Researcher: The target is small nuclear ribonucleoprotein E from Mesangiospermae: MASTKVQRIMTQPINLIFRFLQSKARIQIWLFEQKDLRIEGRIIGFDEYMNLVLDEAEEINIKKDTRKSLGRILLKGDNITLMMNTGK

The starting antibody Fv, with heavy (HC) and light (LC) chains each numbered sequentially, is: VH: QVQLQQSGPRLVRPSQTLSLTCAISGDSLTSTLIAWSWIRQSPSRGLEWLGRTIYYDEWYNDYAVSVKSRITVNPDTSRNQFTLQLNSVTPEDTALYYCARARLRRFEWYFDYWGQGTLVTVSS VL: QSALTQPASVSGSPGQSITISCTGTSSEVSDELIVTWYQQHPDKAPKVLLYYHSIRPSGVSSRFSGSKSGNTASLTISGLQAEDQADYHCSSDVNNKYTVFGGGTKLTVL

Modeller: All structures and effects of substitutions here are inferred from computed predictions, not measured.

Researcher: The first candidate is HC L33I/Y60I. HC L33 touches target I14 and E48, and HC Y60 touches target F18 and Q22. Which should bind more tightly, this or the start?

Modeller: The start, by a wide predicted margin. The candidate has no reliable pose. Isoleucine branches near the backbone and may fit poorly at either site.

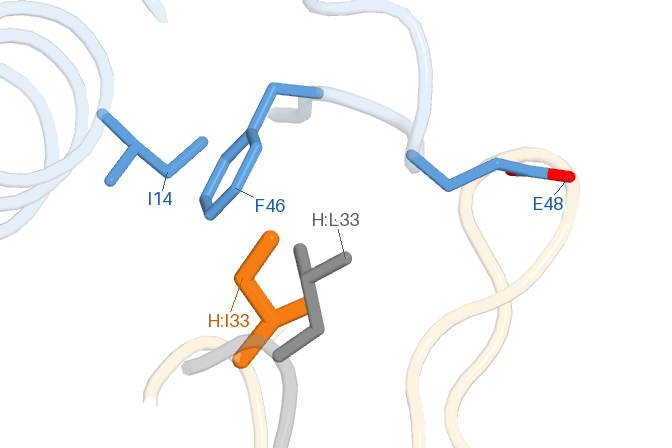
HC L33I, overlaid on the earlier pose, with the old side chain gray, the new orange, and target I14, F46 and E48 blue. Only one of the repeated predictions is pictured each time, with dashes for its possible hydrogen bonds; the text counts only contacts that most of the models share.

Researcher: HC R105 rests against target E48. Is binding worse after HC R105Q?

Modeller: No, it is predicted to be about the same, so arginine stays. Glutamine keeps that contact, suggesting the positive charge is dispensable.

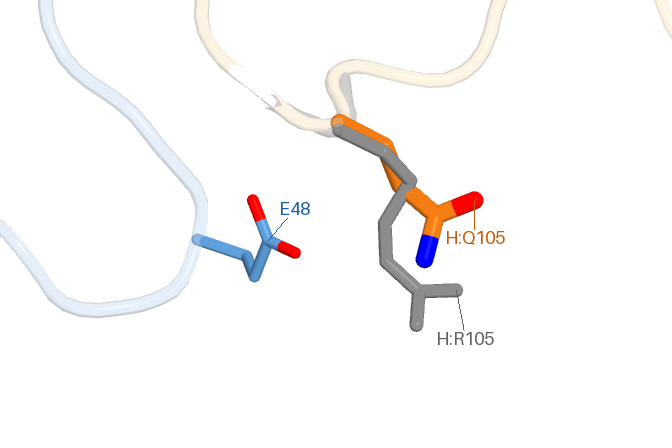
HC R105Q beside target E48.

Researcher: HC R105Y with LC E32Y changes that same arginine and a glutamate grazing target R72. Stronger or weaker?

Modeller: Far weaker, by prediction. No dependable pose emerges, so contacts cannot show which tyrosine is responsible.

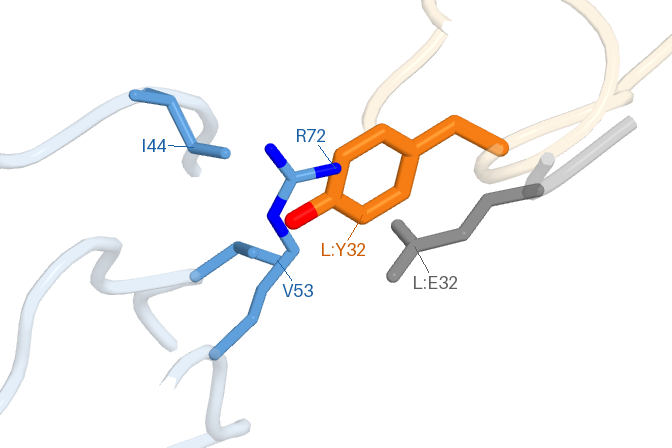
LC E32Y with target I44, V53 and R72.

Researcher: HC Y56 lies against target I14, N15 and F18, while LC K97 skims target L21 and Q22. Could HC Y56F with LC K97R boost binding?

Modeller: Yes, the predicted boost is large, making this the best design so far. HC F56 keeps the same helix contacts. LC R97 settles against target L21 and Q22 and hydrogen-bonds to the latter, despite nearing the positive target K24. Shedding a hydroxyl may suit the largely nonpolar patch, though either substitution could contribute.

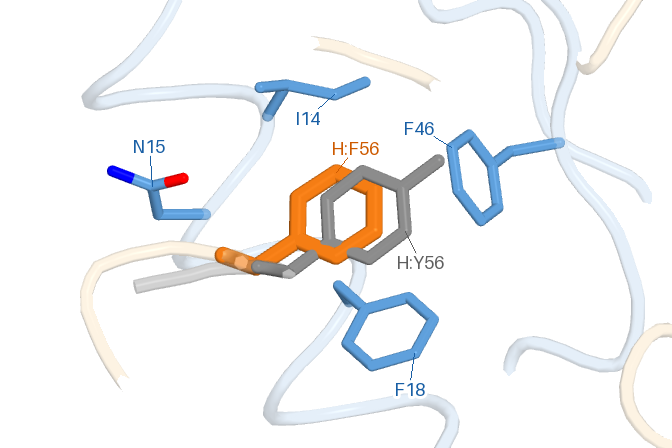
HC Y56F with target I14, N15, F18 and F46.

Researcher: HC T32P/F56Y replaces a threonine grazing target I14 and restores tyrosine against the helix. Would that compromise the hold?

Modeller: Yes, severely, as modelled. Neither position holds target I14 now, although HC D57 gains a hydrogen bond to target N15. Proline may distort the loop, or the hydroxyl may be costly to bury.

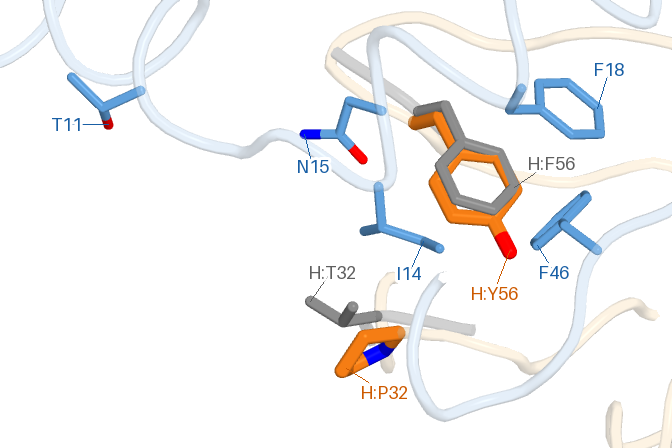
HC T32P/F56Y with target T11, I14, N15, F18 and F46.

Researcher: HC L33K replaces the leucine touching target I14 and E48. Tighter, looser or the same?

Modeller: Much looser in the prediction, with no trustworthy pose. Lysine could complement the glutamate, but leucine's nonpolar contact probably matters more.

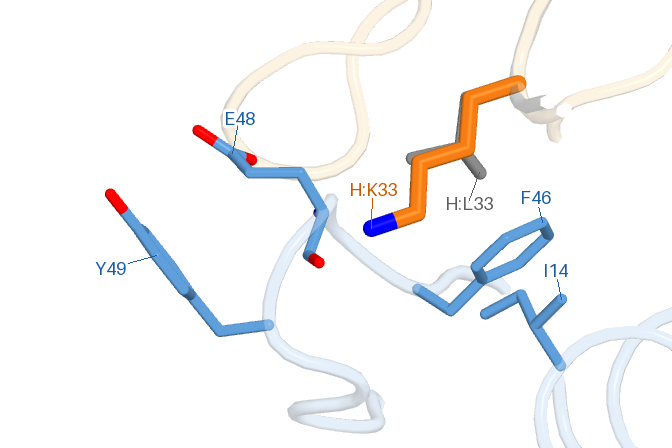
HC L33K, overlaid on the earlier pose, with target I14, F46, E48 and Y49.

Researcher: HC F56W enlarges the ring against target I14, N15 and F18. Which binds more tightly, this or the best design so far?

Modeller: The best design so far is predicted to be far tighter. The candidate cannot be placed confidently, perhaps because tryptophan is too bulky here.

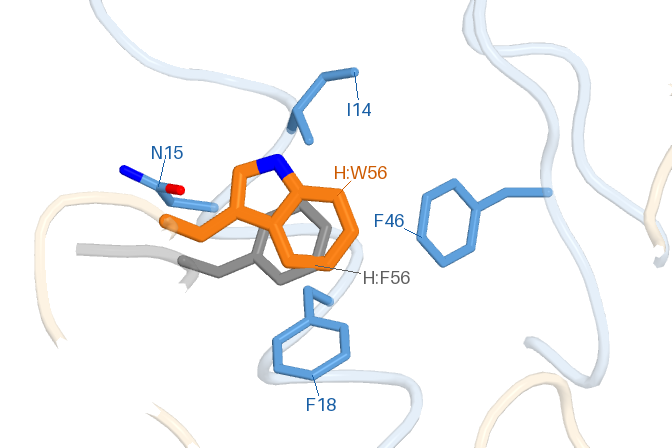
HC F56W with target I14, N15, F18 and F46.

Researcher: HC F56T with LC R97G removes that ring and the arginine touching target L21 and Q22. Is this a worse binder?

Modeller: Yes, predicted binding is much worse. The pose is unresolved. Both side chains shrink, plausibly leaving too little surface against the helix.

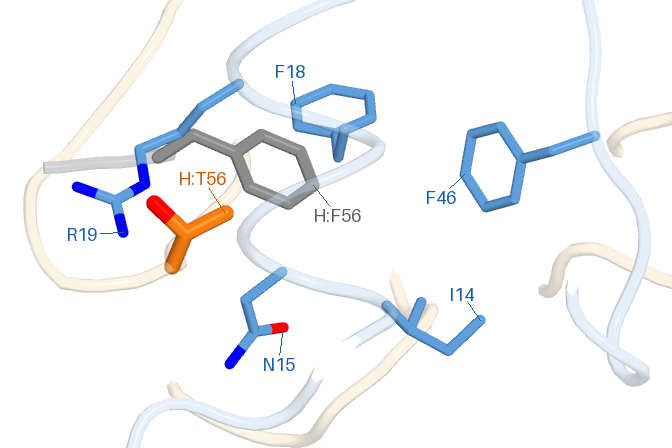
HC F56T with target I14, N15, F18, R19 and F46.

Researcher: HC Y60D replaces the ring against target F18 and Q22. Stronger or weaker?

Modeller: Far weaker, as computed. Aspartate keeps both neighbours, hydrogen-bonds to target Q22 and forms a salt bridge with target R19, which also gains a hydrogen bond from the HC F56 backbone. However, HC D62 and LC R97 lose their hydrogen bonds to target Q22. The new polar links apparently cannot repay those losses and the missing ring.

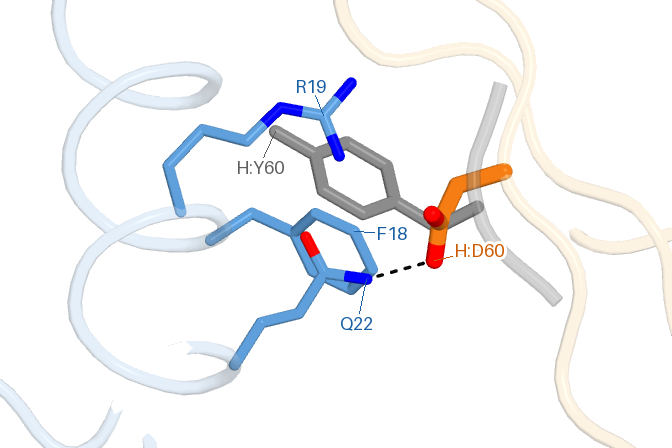
HC Y60D with target F18, R19 and Q22.

Researcher: LC R97 contacts target L21 and Q22, near target K24. Could LC R97T boost binding?

Modeller: No, predicted binding stays level, and arginine is retained. Threonine only brushes target L21, losing both the hydrogen bond and the possible charge repulsion. This hints that HC Y56F supplies much of the earlier gain.

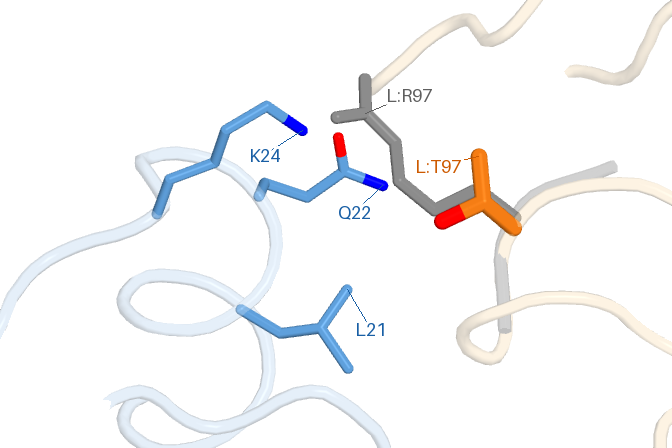
LC R97T with target L21, Q22 and K24.

Researcher: Would HC R105Y alone, at the contact with target E48, compromise the hold?

Modeller: Yes, a large loss is expected. There is no reliable pose to inspect. Since glutamine is tolerated, the rigid ring is a likelier problem than the lost charge.

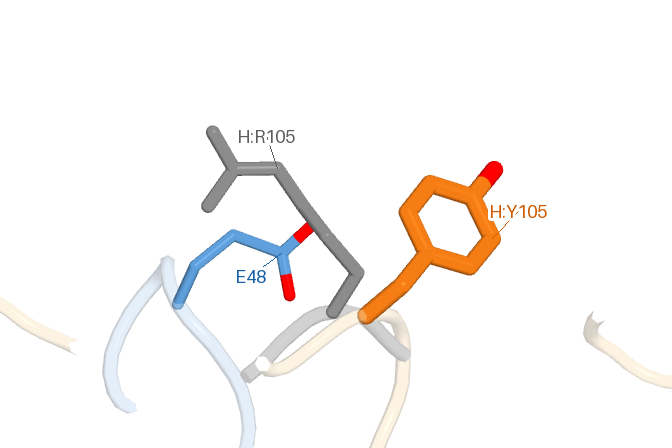
HC R105Y beside target E48.

Researcher: HC I54 leans on target F18. What is the verdict on HC I54A?

Modeller: Tighter, by prediction, so it becomes the best design so far. Alanine makes no steady target contact, but HC F56 now reaches target F46, and LC N95 reaches target I44. Trimming the side chain may let neighbouring loops seat better.

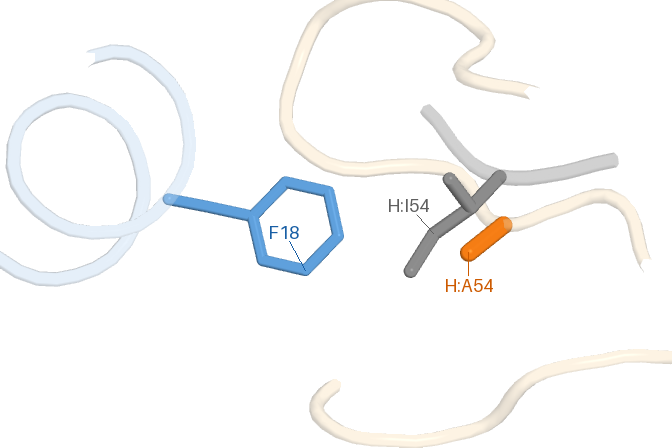
HC I54A beside target F18.

Researcher: Next is HC L33N with LC N96Y. The leucine touches target I14 and E48, while LC N96 touches target L21 and hydrogen-bonds to the target F46 backbone. Does this or the best design so far bind more tightly?

Modeller: Predictions strongly favor the best design so far. The pose shifts: HC N33 only grazes the leucine's partners, LC Y96 lies against target I44, G45 and V53, LC N95 loses target I44, and LC R97 loses target Q22. Lost nonpolar contact or added bulk could be responsible.

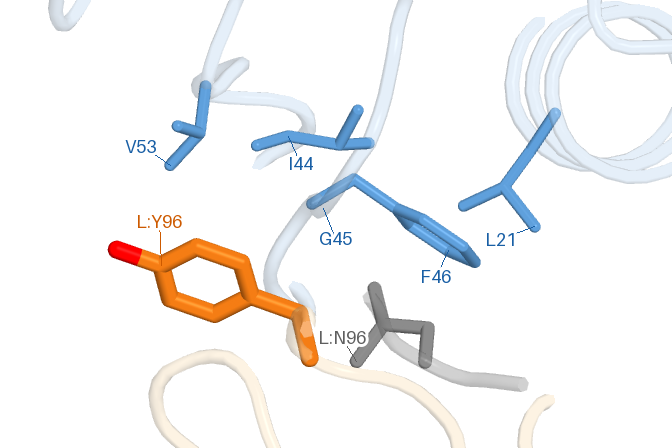
LC N96Y with target L21, I44, G45, F46 and V53.

Researcher: HC R106 hydrogen-bonds through its backbone to target E48. Is binding worse after HC R106K with LC N96L, which replaces that same asparagine by target L21 and F46?

Modeller: No, it is predicted to be better, and both substitutions carry forward. Lysine keeps the backbone bond. LC L96 nestles against target L21, G45 and F46, and HC W109 gains target F18, while HC F56 loses target F46 and LC R97 loses target L21. Nonpolar contact may be worth more here than asparagine's hydrogen bond.

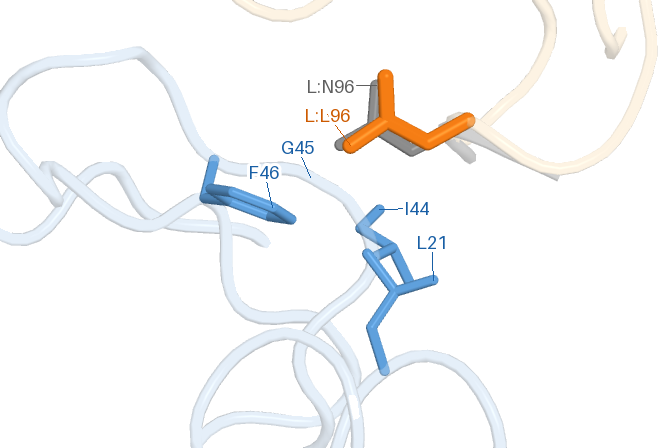
LC N96L with target L21, I44, G45 and F46.

Researcher: HC K106R restores arginine at that backbone bond to target E48. Stronger or weaker?

Modeller: Neither, the two are predicted to be about on par, so lysine stays. The bond persists with either side chain, which points to LC N96L as the source of the preceding gain.

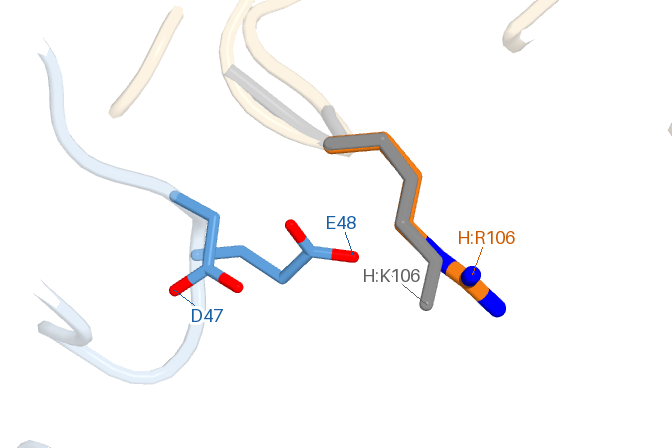
HC K106R with target D47 and E48.

Researcher: HC T32 skims target I14, and HC L104 covers target F46 and D47. Could HC T32V/L104G boost binding?

Modeller: No, predicted binding falls sharply. Neither new residue holds a steady target contact, though LC R97 regains target L21. Losing leucine's cover over the strand is a plausible cause, but the valine's effect is not separated.

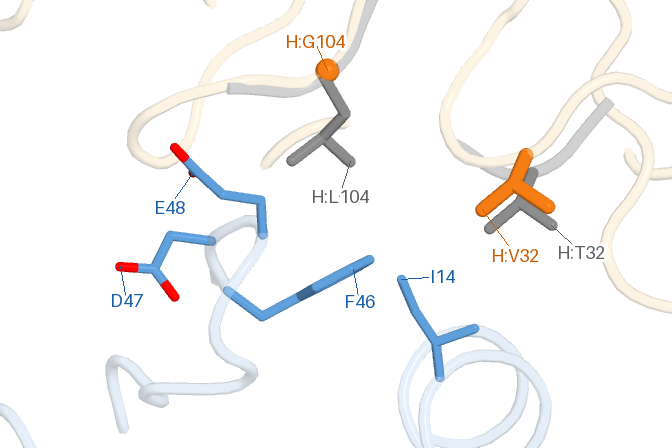
HC T32V/L104G with target I14, F46, D47 and E48.

Researcher: HC F56 now touches target N15 and F18, and HC K106 makes the backbone bond to target E48. Would HC F56L/K106T compromise the hold?

Modeller: Yes, the modelled hold is much weaker, with no credible pose. Leucine may replace the flat ring poorly, or threonine may disturb the loop's backbone.

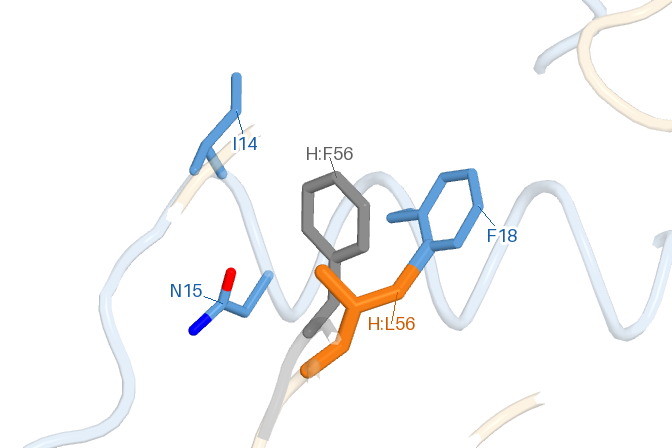
HC F56L with target I14, N15 and F18.

Researcher: Which design ranks best overall?

Modeller: The one carrying HC I54A/Y56F/R106K and LC N96L/K97R, which has a confidently modelled interface and is predicted to bind far better than the start: VH: QVQLQQSGPRLVRPSQTLSLTCAISGDSLTSTLIAWSWIRQSPSRGLEWLGRTAYFDEWYNDYAVSVKSRITVNPDTSRNQFTLQLNSVTPEDTALYYCARARLRKFEWYFDYWGQGTLVTVSS VL: QSALTQPASVSGSPGQSITISCTGTSSEVSDELIVTWYQQHPDKAPKVLLYYHSIRPSGVSSRFSGSKSGNTASLTISGLQAEDQADYHCSSDVNLRYTVFGGGTKLTVL

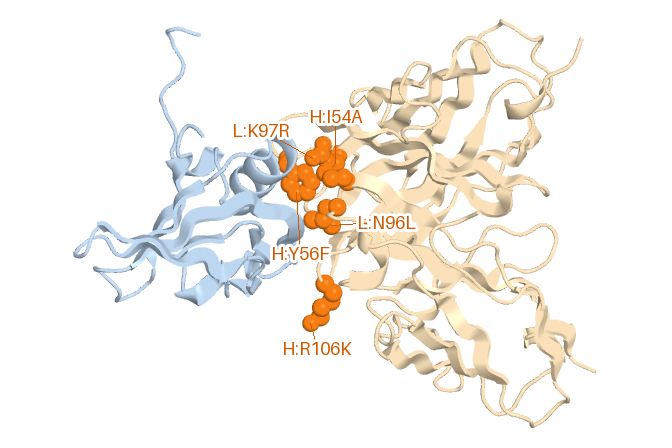
The final complex, with the target pale blue, the binder pale orange and side chains differing from the start as orange spheres.

Researcher: What does this target want from a binder?

Modeller: The predictions favor closely fitted nonpolar side chains. Against the target helix, that means phenylalanine at HC 56 and tyrosine at HC 60 around target F18, a small alanine at HC 54, and leucine at HC 33 by target I14. Over the strand around target F46, they favor leucine at LC 96 and probably HC 104. HC F107 also spans the target strands, though no candidate varies it.

Several polar positions look more forgiving: HC 105 accepts arginine or glutamine, LC 97 arginine or threonine, and HC 106 arginine or lysine, with its backbone bonded to target E48.

The predictions argue against lysine at HC 33, aspartate at HC 60, tryptophan at HC 56 and tyrosine at HC 105. Shape appears to count for more than added charge pairing, so a nearby opposite charge is a poor reason to give up a well-fitted leucine or ring.